# Side-chain choices in a minibinder against a Hymenobacter STAS/SEC14 protein

A helical tyrosine, set among tryptophan, histidine, proline and glutamate, marks this site on the STAS/SEC14 domain-containing protein from Hymenobacter.

Target sequence: MNAFLPVSSATRLLHLPDAHGALLADFDFYPEHDLLHVSWHGHLTAEAVVRGAKAGMQLFANGTLPRRLLSNHQAVTGEWGEALPWLHYEWLPEASARGVRVLAHVLAHGTASQLINFPGGHEFVAAITHGLGARSFRHAESALQWLAQR

Starting 94-residue minibinder: MSERSRRRREYLLRILAEGRALPQRGKIAALRRFLQDNADELRRRHGQKTLDRLFDDVDAAEADPDPHDPDTDHNLKLVFGYLSFLVQHAPDDD

The two are predicted to dock like this:
Amino acid sequence: MNAFLPVSSATRLLHLPDAHGALLADFDFYPEHDLLHVSWHGHLTAEAVVRGAKAGMQLFANGTLPRRLLSNHQAVTGEWGEALPWLHYEWLPEASARGVRVLAHVLAHGTASQLINFPGGHEFVAAITHGLGARSFRHAESALQWLAQR
Amino acid sequence: MSERSRRRREYLLRILAEGRALPQRGKIAALRRFLQDNADELRRRHGQKTLDRLFDDVDAAEADPDPHDPDTDHNLKLVFGYLSFLVQHAPDDD
């Protein structure tokens, strides 16, 4: 776990199970940083990503979303690249309209030493960089440092 | 879902899959034809802004002078993928 997260100010907004009851994603809000941290778990699919993204959009009702998103995929396996069209055409315009400005994507473990072989995530960042400030990282520390400057 | 709606859905998904397998110029032509042929339904179901954006993305791909630009190919795949999503989740007609 990253030691410089502001643990005392975080609020767990959602513990989202998958269809079988296992943990799919935890959503933690850090109001001092205007940051939503989404931690993904298990074997991730395109359907699961779409479901989790929709759940996240509901957390703030019709209000403003946090300016900063951290999508943490360090603990997952699987390929979810087929979610990219939906994220690009539906999620991105809505997230942007509701105040999201920057997204950090932390790559899955097992791809750290082979930067180009992570499933789906690399293409996600490339697909959305023109509509949202987005960037991929190997480590959460680098992601948080970048997010803090945005 | 009615048999007619199922056959139409299968047909539309097939032509999208076939178009996606084409070289870049073929992808562009297939998408433009699909959008033109289905414009009224797309506008009715998903709005003019969505339809305009889809045409704009195809136009941008066509404007790229490099017929092998991997970024353009990626963007075209996004258009195909989104149209497939819309077709798969379209409500039945009566």
């Amino acid at each position: 776990m990253n030691a410089f997260l502001p643990v005392s100010s975080a609020t767990r907004l959602l513990h989202l199970p998958d269809a079988h009851g296992a943990l799919l994603a935890d959503f933690d809000f850090y109001p001092e940083h205007d940051l939503l941290h989404v931690s993904w778990h298990g074997h991730l699919t395109a359907e699961a990503v779409v479901r989790g993204a929709k759940a996240g959009m509901q957390l703030f009702a019709n209000g403003t979303l946090p300016r900063r998103l951290l999508s943490n995929h360090q603990a997952v396996t699987g390929e979810w690249g087929e979610a990219l069209p939906w994220l690009h055409y539906e999620w991105l315009p809505e997230a942007s309209a509701r105040g999201v400005r920057v997204l950090a994507h932390v790559l899955a473990h097992g791809t750290a030493s082979q930067l180009i072989n992570f499933p789906g995530g690399h293409e996600f960042v490339a697909a959305i960089t023109h509509g949202l400030g987005a960037r991929s990282f190997r480590h959460a520390e680098s992601a948080l440092q970048w997010l803090a400057q945005r | 879902m009615s048999e007619r709606s199922r056959r139409r859905r299968e047909y539309l998904l097939r032509i999208l899959a076939e178009g996606r397998a084409l070289p870049q110029r073929g992808k562009i032509a297939a998408l433009r034809r699909f959008l033109q042929d289905n414009a009224d339904e797309l506008r009715r179901r998903h709005g003019q802004k969505t339809l305009d954006r889809l045409f704009d993305d195809v136009d941008a791909a066509e404007a790229d002078p490099d017929p092998h630009d991997p970024d353009t190919d990626h963007n075209l795949k996004l258009v195909f993928g989104y149209l497939s999503f819309l077709v798969q989740h379209a409500p039945d007609d009566d």

All structures and effects here come from computational modelling and scoring of the interface, not from experiments. Every replacement is made in the binder, on the best design so far, and judged against that design.

## 1. Position 54

L54, on binder helix 3, rests against target Y89. What follows from L to Y at position 54?

Prediction: The mutant scores far below the start and is dropped. No reliable bound arrangement emerges, perhaps because a second ring cannot fit beside target Y89.

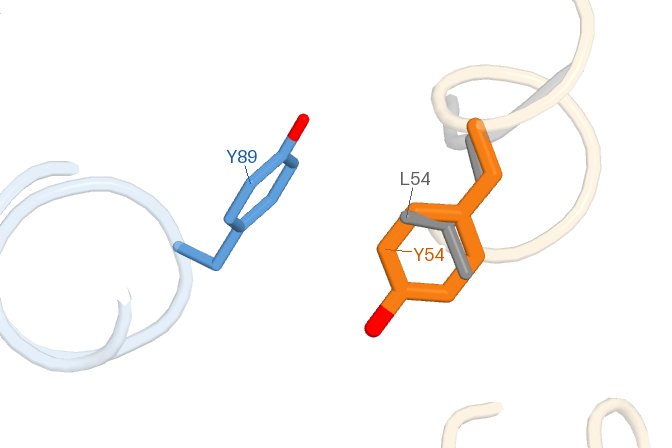
L to Y at position 54, overlaid on the earlier pose, with the old side chain gray, the new orange and target Y89 blue. Dashes in these pictures mark polar contacts in a single prediction; the text counts only contacts that most of the models share.

## 2. Position 74

H74, on binder helix 4, grazes target E123 and A127. How does H to G at position 74 fare?

Prediction: The mutant outperforms the start in silico, and G74 is kept. Glycine only brushes target G120 and E123, but binder K77 and L78 gain packing against target P119 and G120, respectively. Removing the ring probably lets the helix settle closer, although binder D71 now lies near the like-charged target E123.

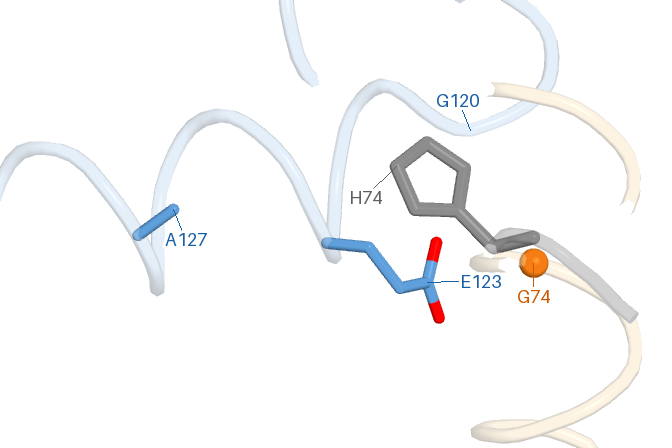
H to G at position 74, with target G120, E123 and A127.

## 3. Position 78

L78, on helix 4, nestles among target P85, H88, G120, E123 and F124. What does L to Y at position 78 do?

Prediction: It is predicted to diminish binding greatly, so leucine stays. Tyrosine reaches target L84 and hydrogen-bonds to the G120 backbone but loses F124, suggesting that the new contacts cannot replace leucine's fit.

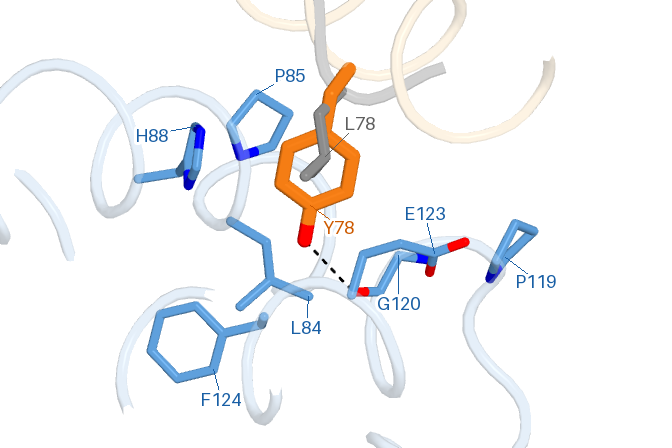
L to Y at position 78, with target L84, P85, H88, G120 and F124.

## 4. Position 82

Y82, on helix 4, lies against target P85, W86, Y89 and E90, hydrogen-bonding to the last. Does Y to M at position 82 matter?

Prediction: The score is about level, and tyrosine is retained. Methionine keeps the packing partners without the hydrogen bond. Binder T50 gains a hydrogen bond to target E90 and binder R53 meets target P93, which may compensate.

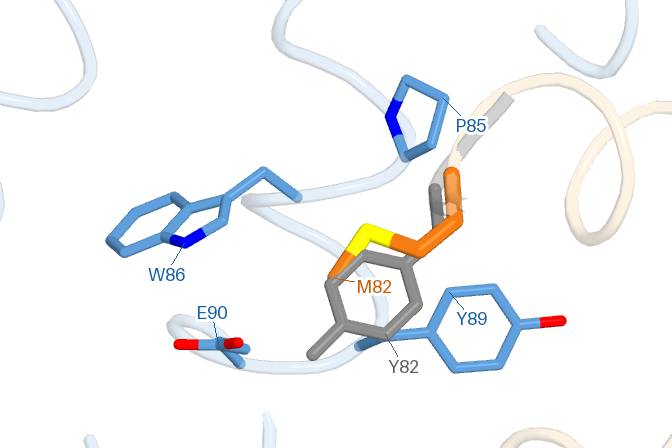
Y to M at position 82, with target P85, W86, Y89 and E90.

## 5. Position 78

Binder L78 spans from target P85 and H88 to G120, E123 and F124. What comes of L to V at position 78?

Prediction: The mutant is far inferior by the score and is discarded. Valine touches target Y89 but loses G120 and F124, while binder K77 leaves target P119. It seems too short to bridge the site.

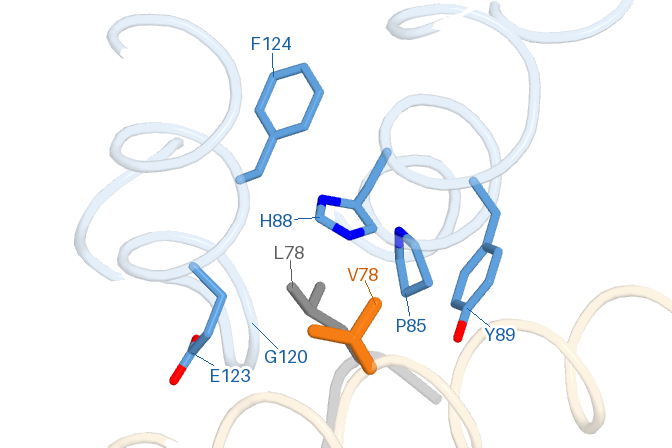
L to V at position 78, with target H88, Y89, G120 and F124.

## 6. Position 78

The same leucine offers a nonpolar surface to target P85, H88 and F124. How does L to S at position 78 compare?

Prediction: The predicted effect is strongly negative, and L78 remains. Serine hydrogen-bonds to target H88, but leucine's packing disappears, as does that of binder K77 against target P119. A small polar group apparently cannot substitute for buried hydrocarbon.

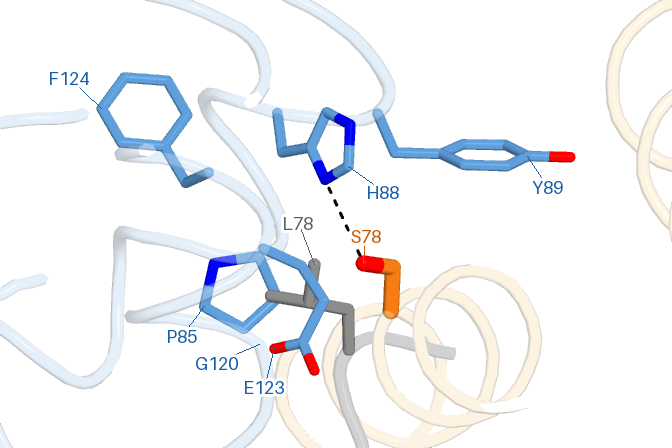
L to S at position 78, with target P85, H88 and F124.

## 7. Position 82

Binder Y82 covers target P85, W86 and Y89 and hydrogen-bonds to E90. What happens with Y to E at position 82?

Prediction: The mutant scores far below the best design so far and is set aside. It has no dependable modelled placement. A carboxylate would plausibly be costly to bury among these rings and be repelled by target E90.

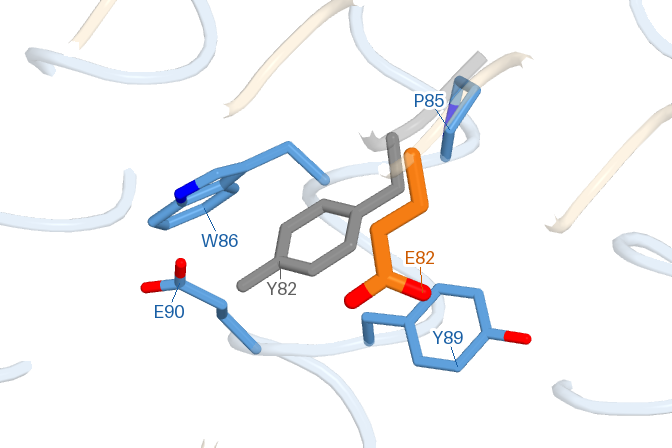
Y to E at position 82, overlaid on the earlier pose, with target P85, W86, Y89 and E90.

## 8. Position 78

Binder L78 contacts target P85, H88, G120, E123 and F124. What about its isomer, through L to I at position 78?

Prediction: The mutant underperforms by a wide margin in silico, so leucine stays. Isoleucine keeps target H88 and F124 and adds Y89, but loses the rest, and binder K77 loses target P119. Branching nearer the backbone probably spoils the fit.

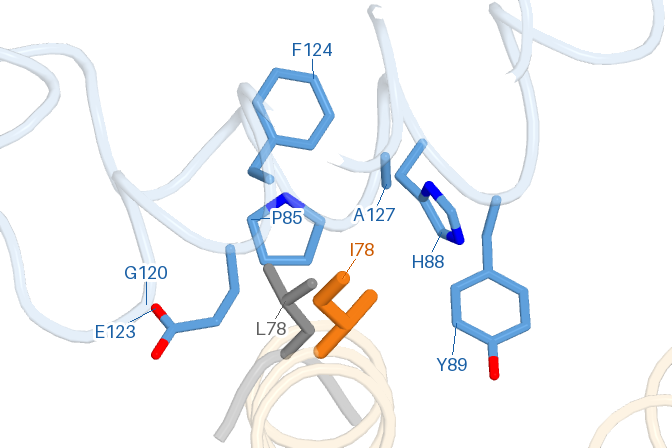
L to I at position 78, with target P85, H88, Y89 and F124.

## 9. Position 70

P70, early in helix 4, only skims target E123. What results from P to I at position 70?

Prediction: It is predicted to diminish binding sharply, and proline is retained. Isoleucine makes no lasting target contact. The contacts do not explain the drop, though proline's rigid ring may shape the helix's beginning.

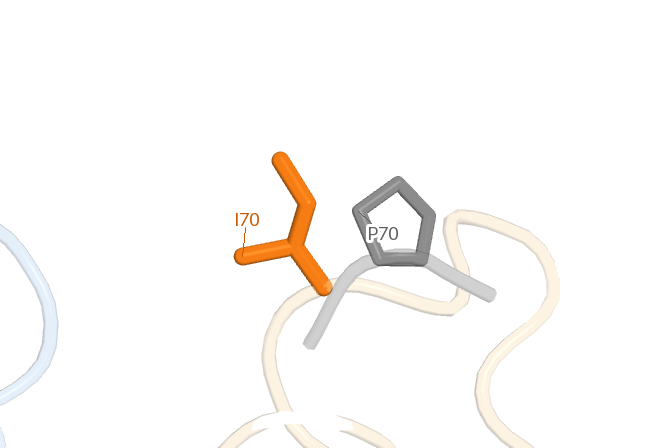
P to I at position 70, with no target residue near enough to draw.

## 10. Position 71

D71, on helix 4, sits near target E123, and both are negative. How does D to R at position 71 score?

Prediction: The mutant scores above the best design so far, and R71 is carried forward with G74. Arginine scarcely touches target E123, so relief of repulsion is a likelier cause than a firm salt bridge.

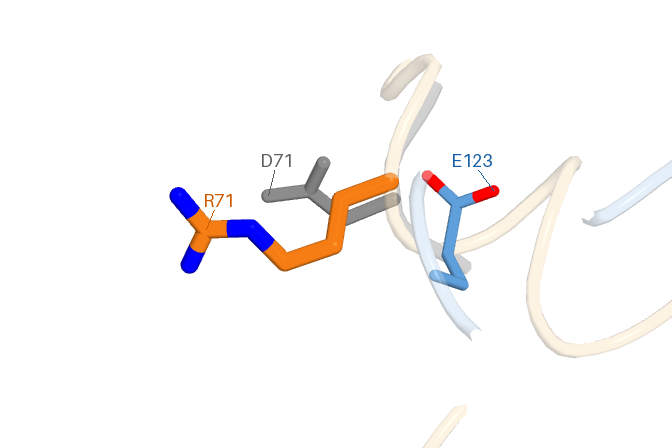
D to R at position 71, with target E123.

## 11. Position 77

K77, on helix 4, leans on target P119. What is the effect of K to D at position 77?

Prediction: The predicted effect is roughly neutral, and lysine stays. Aspartate also rests on target P119, suggesting that this contact depends little on the sign of the charge.

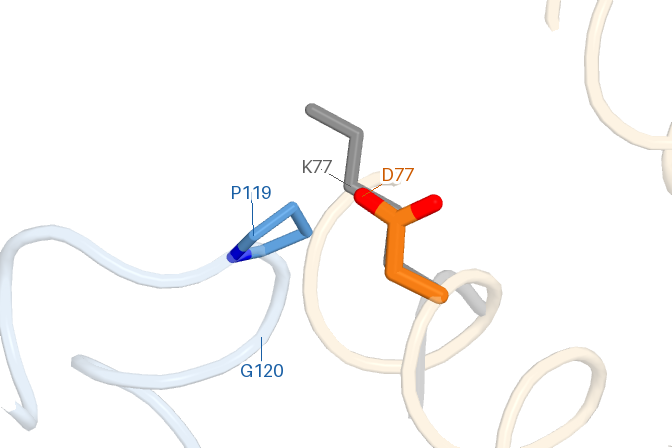
K to D at position 77, with target P119 and G120.

## 12. Position 53

R53, on helix 3, lies against target Y89 and hydrogen-bonds to the H88 side chain and the backbone of both residues. What follows from R to D at position 53?

Prediction: The mutant is greatly inferior by the score and is dropped. Aspartate holds no persistent target contact, probably because it lacks arginine's reach and hydrogen-bond donors.

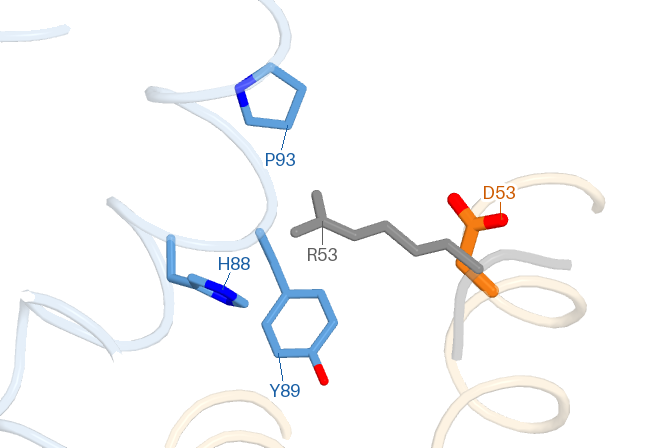
R to D at position 53, with target H88, Y89 and P93.

## 13. Position 53

Binder R53 combines packing against target Y89 with hydrogen bonds to H88 and Y89. How does R to M at position 53 fare?

Prediction: The mutant scores far below the best design so far, so arginine remains. Methionine merely grazes target Y89. A long, flexible chain without the charged, hydrogen-bonding tip appears insufficient.

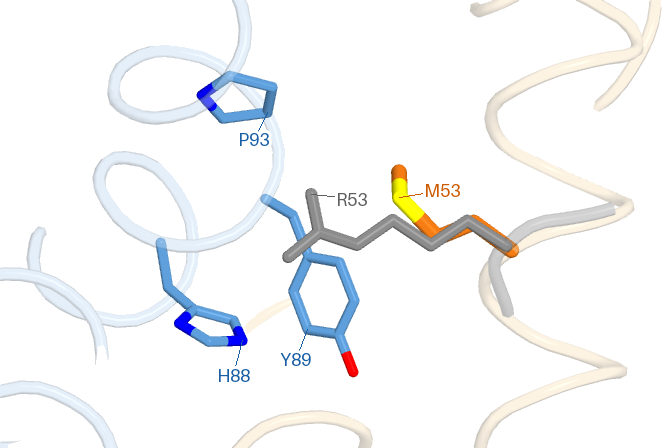
R to M at position 53, with target H88, Y89 and P93.

## 14. Position 79

V79, on helix 4, also presses against target Y89. What does V to N at position 79 do?

Prediction: The predicted effect is negative, and valine is kept. Asparagine preserves the contact, but its polar amide is presumably a poorer partner for the aromatic ring.

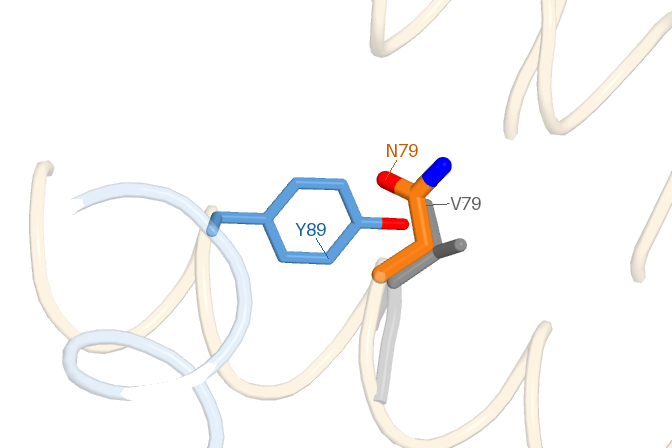
V to N at position 79, with target Y89.

## 15. Position 85

F85, on binder helix 4, sits against target V50 and W86. What happens with F to Y at position 85?

Prediction: The mutant underperforms in silico and is discarded. Tyrosine keeps target W86 but loses V50. Binder L78 trades target G120 and E123 for L84, and binder N75 also loses target E123. Accommodating the hydroxyl may shift the helix.

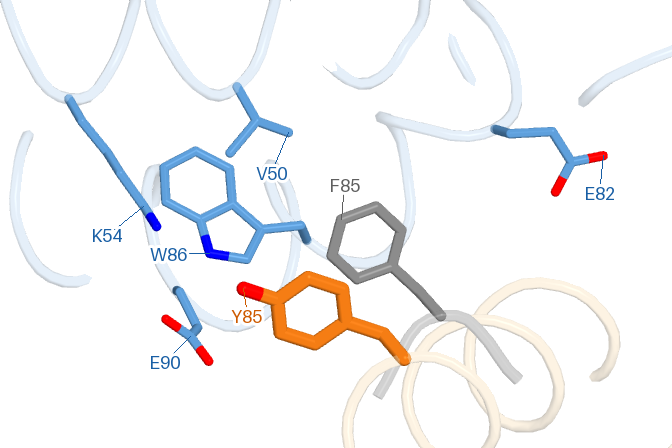
F to Y at position 85, with target V50, K54, E82 and W86.

## 16. Position 71

Binder R71 makes only glancing contact with target E123. How does R to Y at position 71 compare?

Prediction: The mutant is inferior by the score, so arginine stays. Tyrosine does pack against target E123, but positive charge near this acid seems worth more than added contact.

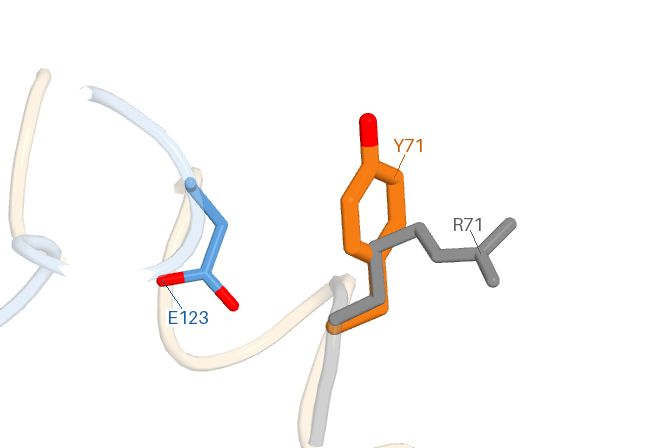
R to Y at position 71, with target E123.

## 17. Position 86

L86, on binder helix 4, lightly touches target E90. What comes of L to V at position 86?

Prediction: It is predicted to boost binding, and V86 is kept. Valine only brushes target W86 and E90, but binder H46 gains a hydrogen bond to target E90, and binder R53 packs against target P93. The smaller side chain may let these neighbours approach.

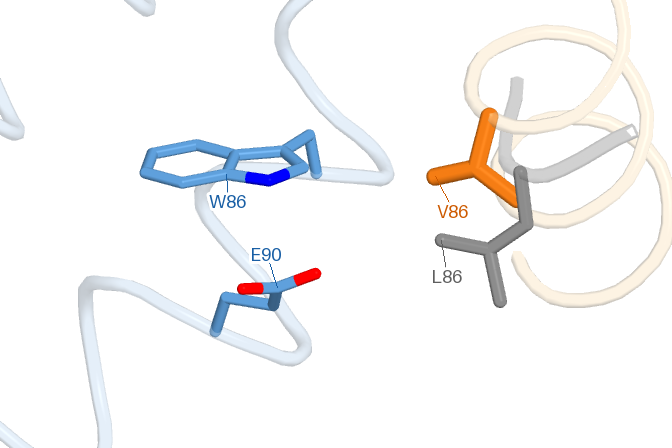
L to V at position 86, with target W86 and E90.

## What this target wants from a binder

The best design overall carries R71, G74 and V86. It scores far above the start, and its interface is confidently predicted.

Final sequence: MSERSRRRREYLLRILAEGRALPQRGKIAALRRFLQDNADELRRRHGQKTLDRLFDDVDAAEADPDPHDPRTDGNLKLVFGYLSFVVQHAPDDD

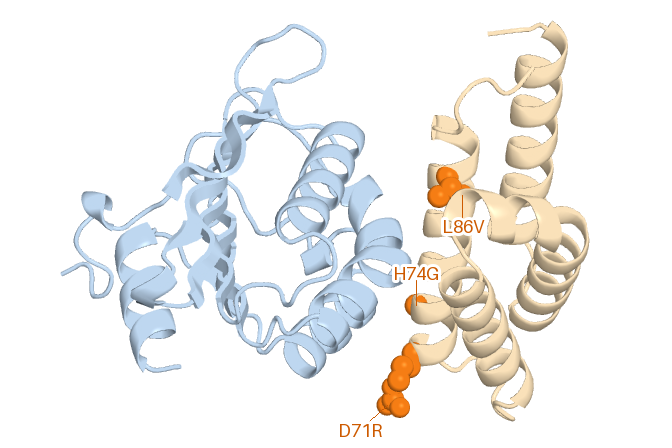
The final complex, with the target pale blue, the binder pale orange and side chains that differ from the start as orange spheres.

The predictions favor a closely fitted nonpolar face on binder helix 4. Position 78 wants leucine, bridging target P85 and H88 to G120 and F124. Position 82 accepts tyrosine or methionine over target W86 and Y89, and position 85 prefers phenylalanine to tyrosine. Around target Y89, they favor binder L54, V79 and especially R53 over the replacements tried. Binder D57 also hydrogen-bonds to that tyrosine but is not varied.

At the binder's margins, the predictions favor proline at 70, positive charge at 71 near target E123, and the smaller glycine at 74 and valine at 86. Position 77 tolerates either charge. They disfavor acids at 53, 71 and 82, a bulky ring at 54, a polar amide at 79, and every tested departure from leucine at 78, even its isomer.